Engineer: The target is endodeoxyribonuclease RusA from Burkholderiales.

Target sequence: MSAVTFVVPGQPQGKGRAKIVKIGGFSRMATPAKTVAYEGLVAHAAQMALAGRPLLQGPVHVRLAVECQVPGSWSQKKQRAAINGEVMPTTKPDIDNVIKAVFDGCNGVLWKDDVQVVQVTVVKQYSATPCVRFAAVELQPVSADQPQRELLGEPA

Starting minibinder: DDNIEIYFNDIQGNFIFVHIEKDPKTEDKLVKEIIKILKDILEENGGKVSMFVRKRKDDDGEEIKLYNILAEGDIKDLDEIMDEMTEAVEKLQ

Backbone model:
């Protein structure tokens, strides 16, 4: 099966301002307002990438590239160094929080439940165009004749 | 009685994301009217609108239907647009 790939635009786990309007007497769910938009953006991108195909069924390997916006206040020399990978982001967002938001957005959309994800490869880096790049592939069982095969870091 | 929560989000000045949750026991008619009003506002302000609907389960295992509207493009005056959408929805009460 080919990899399912998509791009989630914007600063990874970007927080926007939220306004909330309630109609009726009760709030039924305590969905945190700060995470709602980003998870929805992920869900939208995943749904478009599947294009009506079945959800991933088996064990899944996910690759993420968390591409952070280069600060515009930096010198051009430092901005070029960031793009070249010579300066790496050691600020928010946290990789684990991005993983959680992306997986929550994919639940029920790309796969039934993120318990299916058995392998994750993530990098956090600067980019001129901030986004999260996503790829998922269903893993195949390793043959007993090839027990040493490495799956980490390989493209799908 | 309708039980609808609507979240209007500015995502980084480039996108407006609308998230609508309703109780599965609540009728869809009001939500569809809300979506039409919001879609019209977003499109009139230069947004390219896409919509999708999904379901998830809450902590009690009950199904919640989620309606999402994403508007992208050269959308200016985001605070004013979010206020306009808020006011339009509040008038439906």

Analyst: All structures and outcomes here are computed predictions, not laboratory measurements.

Engineer: What do the binder mutations N3Q, H19F and S50T do?

Analyst: N3 hydrogen-bonds to the target's F26 backbone, H19 rests on target V36, and S50 hydrogen-bonds to target H44. Predicted affinity increases, making this the parent. Q3 only grazes the target, F19 has no stable contact, and T50 packs against H44, perhaps through its added methyl. Binder R54 also gains contacts with target E39, D104 and V109, so the benefit may be indirect.

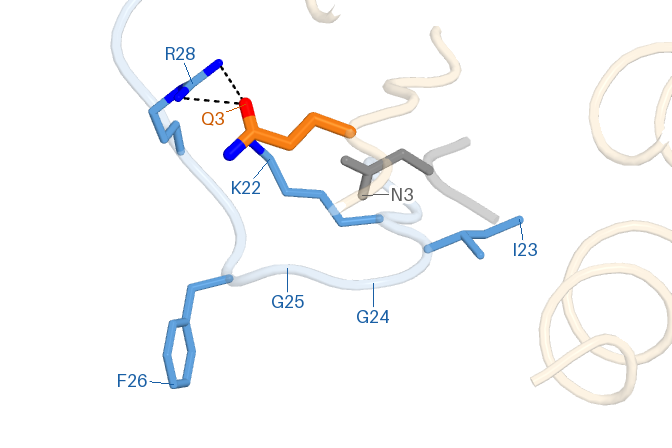
N3Q near target K22, I23, F26 and R28, with the old side chain gray, the new one orange and target residues blue. Dashes in these pictures mark polar contacts in a single prediction; the text counts only contacts that most of the models share.

Engineer: From that parent, what about D2L with N68L?

Analyst: D2 brushes the target's I23–G25 loop, while N68, on binder strand 4, hydrogen-bonds to the target's G40 backbone. Predicted affinity decreases sharply, and the model finds no reliable pose. Leucine's side chain cannot make that hydrogen bond, a plausible cause, though D2L may contribute.

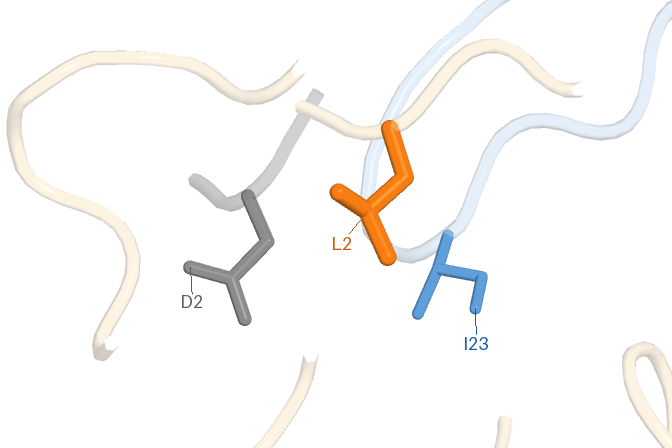
D2L near target I23, with the variant overlaid on the parent's pose.

Engineer: How do Y7M, L66T and L70N fare?

Analyst: Y7 lies against target I20, A33 and V36, L66 skims E39, and L70 rests on H44. This step is predicted to impair binding greatly. M7 keeps only I20, T66 has no lasting contact, and N70 still meets H44. Binder R56 loses its salt bridge to target E39. Reduced nonpolar coverage may explain part of the loss.

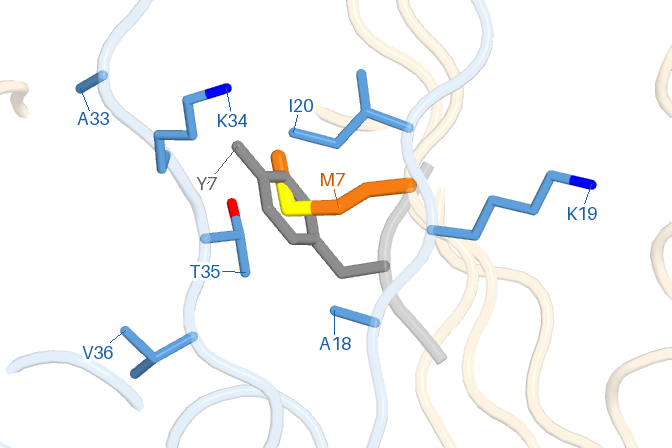
Y7M beside target I20, A33 and V36.

Engineer: And I20L with R56E?

Analyst: Binder I20 touches target V36. R56, on strand 3, forms a salt bridge with target E39 and lies against D104. The variant is far less likely to bind, by the model, and cannot be placed confidently. Glutamate would probably be repelled by those acidic residues, although its effect is not isolated.

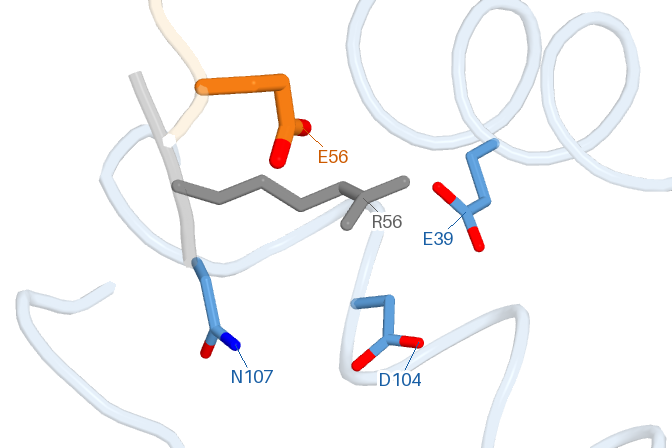
R56E with target E39, D104 and N107.

Engineer: What happens with F52Q and I69Q?

Analyst: F52 covers A43, H44 and Q47 on a target helix, while I69 has no regular target partner. Predicted affinity decreases steeply, with no dependable pose. Glutamine may be a poor substitute for the ring's broad surface, and I69Q could disturb the binder's own packing.

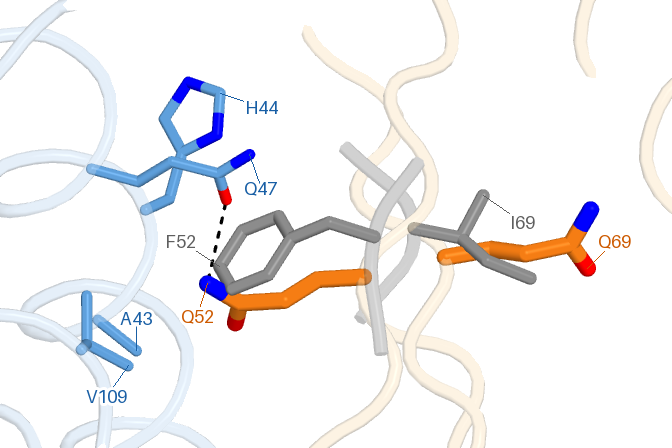
F52Q and I69Q with target A43, H44 and Q47.

Engineer: What about K22R and K55E on the binder?

Analyst: Both lysines are peripheral, K22 near target R28 and K55 near target N107 and G108. The pair is predicted to impair binding severely, and no clear pose emerges. Such faint contacts do not explain the result.

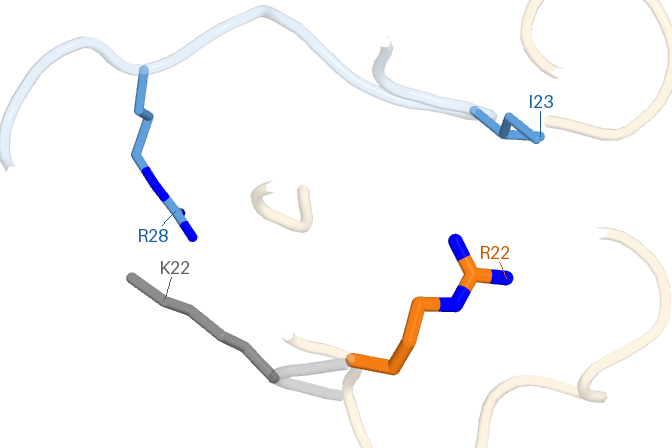
K22R near target I23 and R28, with the variant overlaid on the parent's pose.

Engineer: Suppose the step is F8L, F52Y and L70Q.

Analyst: F8 leans on target K19, while F52 and L70 share the helix surface around target H44. Predicted affinity decreases greatly. L8 makes a backbone hydrogen bond with K19 and Q70 still touches H44, but Y52 retains only A43. Binder D59 also loses its salt bridge to target K100. Added polarity may suit this helix face poorly.

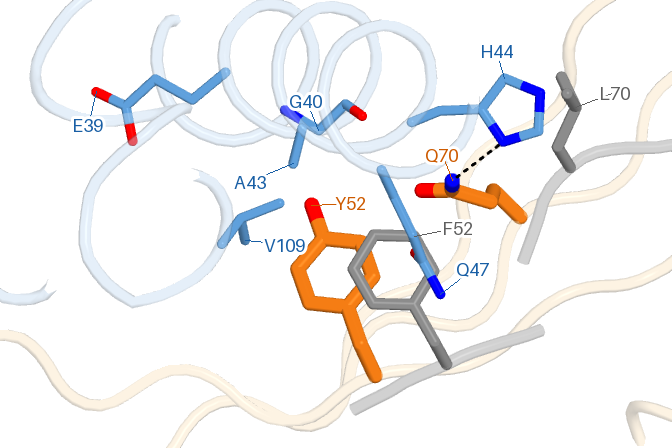
F52Y and L70Q facing target A43, H44 and Q47.

Engineer: How about E5L, I6V and Q12N?

Analyst: E5, on strand 1, has a salt bridge to target K22. I6 lightly touches target K19 to V21, and Q12 grazes P9 and G10. By the model, this variant is much less likely to bind. All three new residues make only glancing contact, so losing the charge pair without gaining packing there may be the cost.

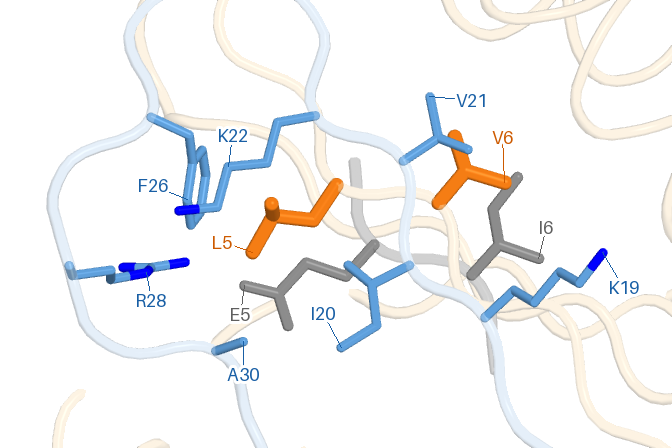
E5L and I6V alongside target K19, I20, V21 and K22.

Engineer: What do I16W, I34F and L66R give?

Analyst: I16 sits on target G40, I34 meets target I23, and L66 skims E39. Predicted affinity decreases. Neither new ring holds a target contact, R66 merely brushes V36, and binder R54 loses its salt bridge to E39. Glycine lets the target helix come close, possibly leaving too little room for tryptophan.

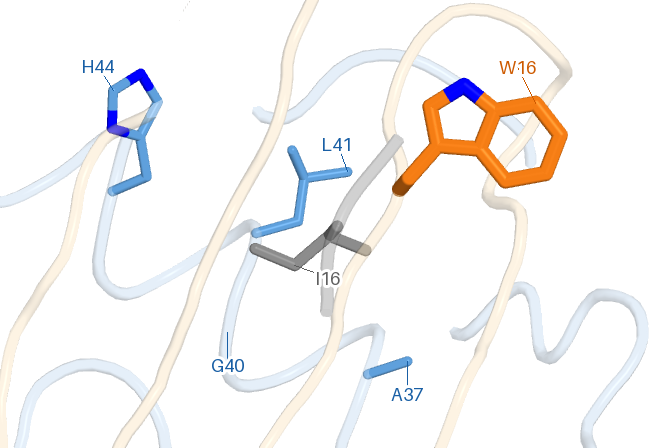
I16W near target A37, G40 and L41.

Engineer: And E5R with Q93H?

Analyst: E5 pairs with target K22, and Q93, at the binder's end, rests on target I23. These mutations are predicted to impair binding heavily, leaving no trustworthy pose. Arginine facing lysine probably turns attraction into repulsion, which fits the earlier loss when E5L removes the same negative charge.

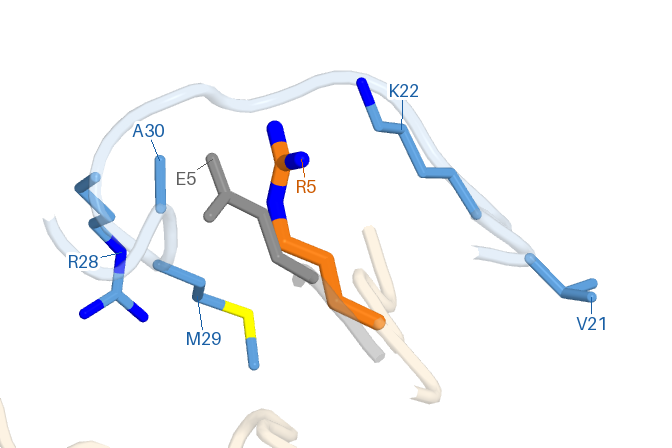
E5R near target K22 and R28.

Engineer: What follows from V18K, K22H and R54F?

Analyst: V18 contacts target V36, and binder K22 grazes R28. R54 bridges to target E39, hydrogen-bonds to the D104 backbone and lies against A43 and V109. Predicted affinity decreases sharply, and the placement is uncertain. Phenylalanine cannot replace arginine's polar bonds, and lysine may be unwelcome beside nonpolar V36.

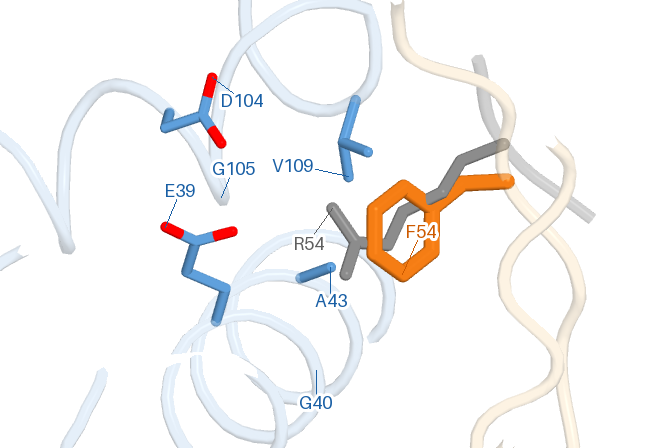
R54F among target E39, A43, D104 and V109.

Engineer: How do D2E, V18I and E90L compare with the parent?

Analyst: D2 skirts the target's I23–G25 loop, V18 touches V36, and E90, on helix 2, just reaches target V21. Predicted affinity is essentially unchanged, so the parent stays. E2 remains peripheral, I18 loses V36, and L90 settles against V21. The gains and losses may cancel.

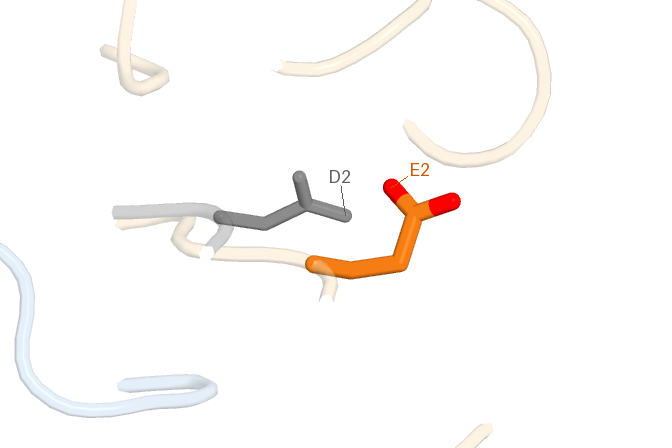
D2E with the parent overlaid on the new pose and no target residue close enough to draw.

Engineer: What about V18P and D83E?

Analyst: V18 meets target V36 from strand 2, and D83 forms a salt bridge with target K19. The model makes this variant far less likely to bind and offers no convincing pose. Proline lacks a backbone NH and probably disrupts the sheet, though the longer acid at 83 could also matter.

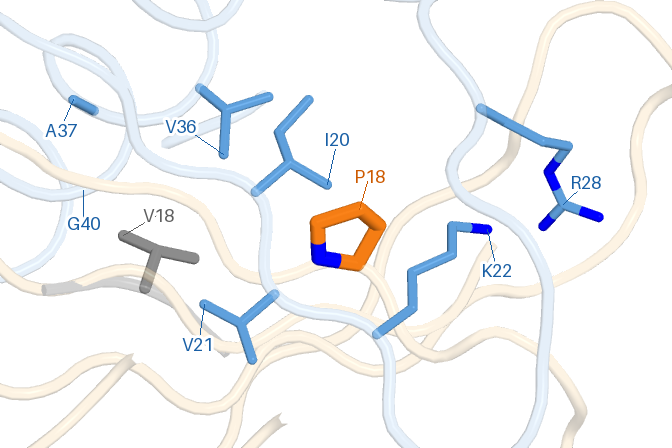
V18P near target V36 and A37, with the variant overlaid on the parent's pose.

Engineer: And N9Q with N14H?

Analyst: N9 lies against target G16 and A37, while N14 has no consistent contact. Predicted affinity increases greatly, and this becomes the parent. Q9 keeps G16 and hydrogen-bonds to the target's K15 backbone, and H14 packs against target P9 and L41. Nearby, binder I11 gains target Y38 and I16 gains L41. Longer reach and an added ring plausibly fill out this region, but neither mutation can take sole credit.

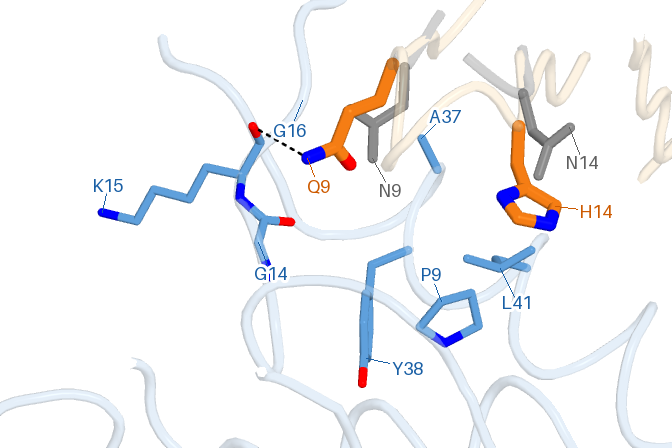
N9Q and N14H with target P9, K15, G16 and L41.

Engineer: On that parent, what do F8P and D83K do?

Analyst: F8 now pairs its backbone with target R17 and also contacts A18, K19 and M29, while D83 only grazes K19. The step is predicted to impair binding. P8 keeps just the K19 packing, and K83 has no stable partner. Proline cannot donate a backbone hydrogen bond, which likely weakens the strand pairing.

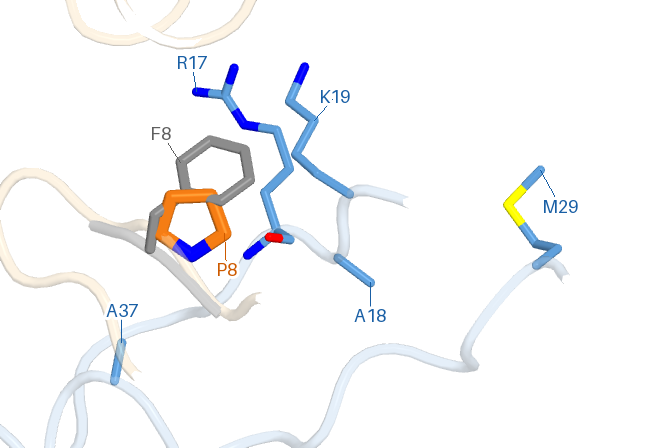
F8P beside target R17, A18, K19 and M29.

Engineer: What about I4V with F8Y?

Analyst: Both sit on strand 1, where I4 pairs backbone to backbone with target V21 and F8 with R17. Predicted affinity increases, so both mutations carry forward. Those bonds persist, and Y8 packs against only R17 and A18. Elsewhere, binder L30 gains target I23, T86 gains K19, and E90 trades F26 packing for a backbone bond with G24. The benefit may come from how the binder's helices settle.

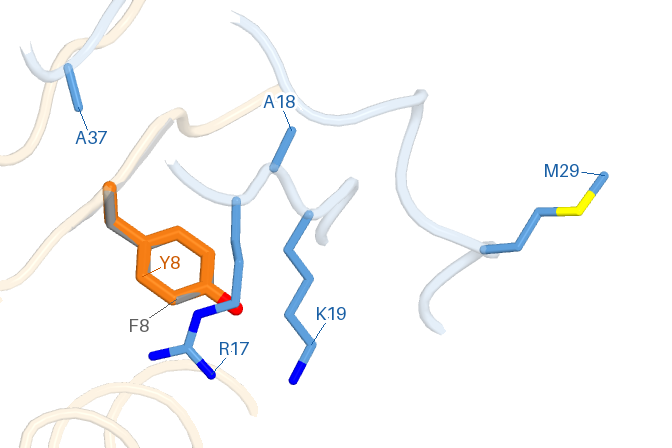
F8Y beside target R17, A18, K19 and M29.

Engineer: And Y8F with F52L?

Analyst: Y8 lies along target R17 and A18, and F52 covers A43, H44 and Q47. Predicted affinity decreases greatly. F8 keeps its partners and adds K19, and L52 touches the same helix residues, so the local contacts explain little. However, binder R54 loses A43, and R56 approaches the like-charged target K100 while gaining a salt bridge to D104. Leucine may seat the sheet differently, though neither mutation is tested alone.

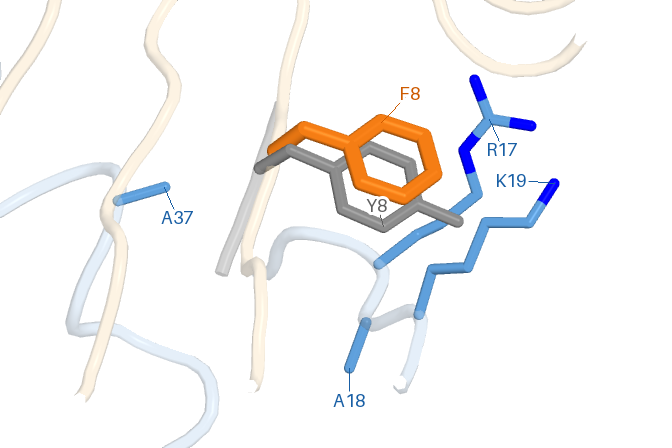
Y8F beside target R17, A18 and K19.

Engineer: Which design is best overall?

Analyst: The one carrying N3Q, I4V, F8Y, N9Q, N14H, H19F and S50T. By the model, it is far more likely to bind than the start, and its interface is confidently predicted.

Final sequence: DDQVEIYYQDIQGHFIFVFIEKDPKTEDKLVKEIIKILKDILEENGGKVTMFVRKRKDDDGEEIKLYNILAEGDIKDLDEIMDEMTEAVEKLQ

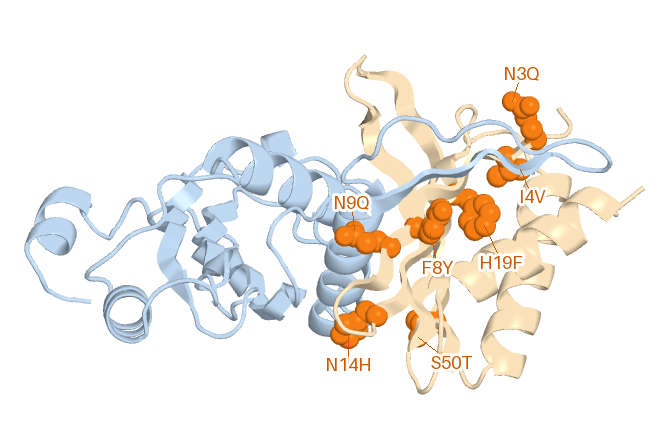
The final complex, with the target pale blue, the binder pale orange and side chains that differ from the start as orange spheres.

Engineer: What does this target want from a binder?

Analyst: The predictions favor an edge strand whose positions 4, 6 and 8 pair with the backbones of target V21, K19 and R17, with an aromatic residue at 8. Beside it, they favor Q9 and H14 together, reaching target K15, P9 and L41. Across the target helix, they favor aliphatic side chains at binder 11, 16, 18 and 70, threonine at 50, phenylalanine at 52, and N68 bonding to the G40 backbone. Charges should be complementary, with binder R54 and R56 near target E39 and D104, D59 facing K100, and D79 facing R17.

They disfavor proline in the binder's strands, a bulky ring at 16, polar replacements at 52 and 70, and loss of the arginines at 54 and 56. Because every step combines mutations, each preference for a single position remains an inference.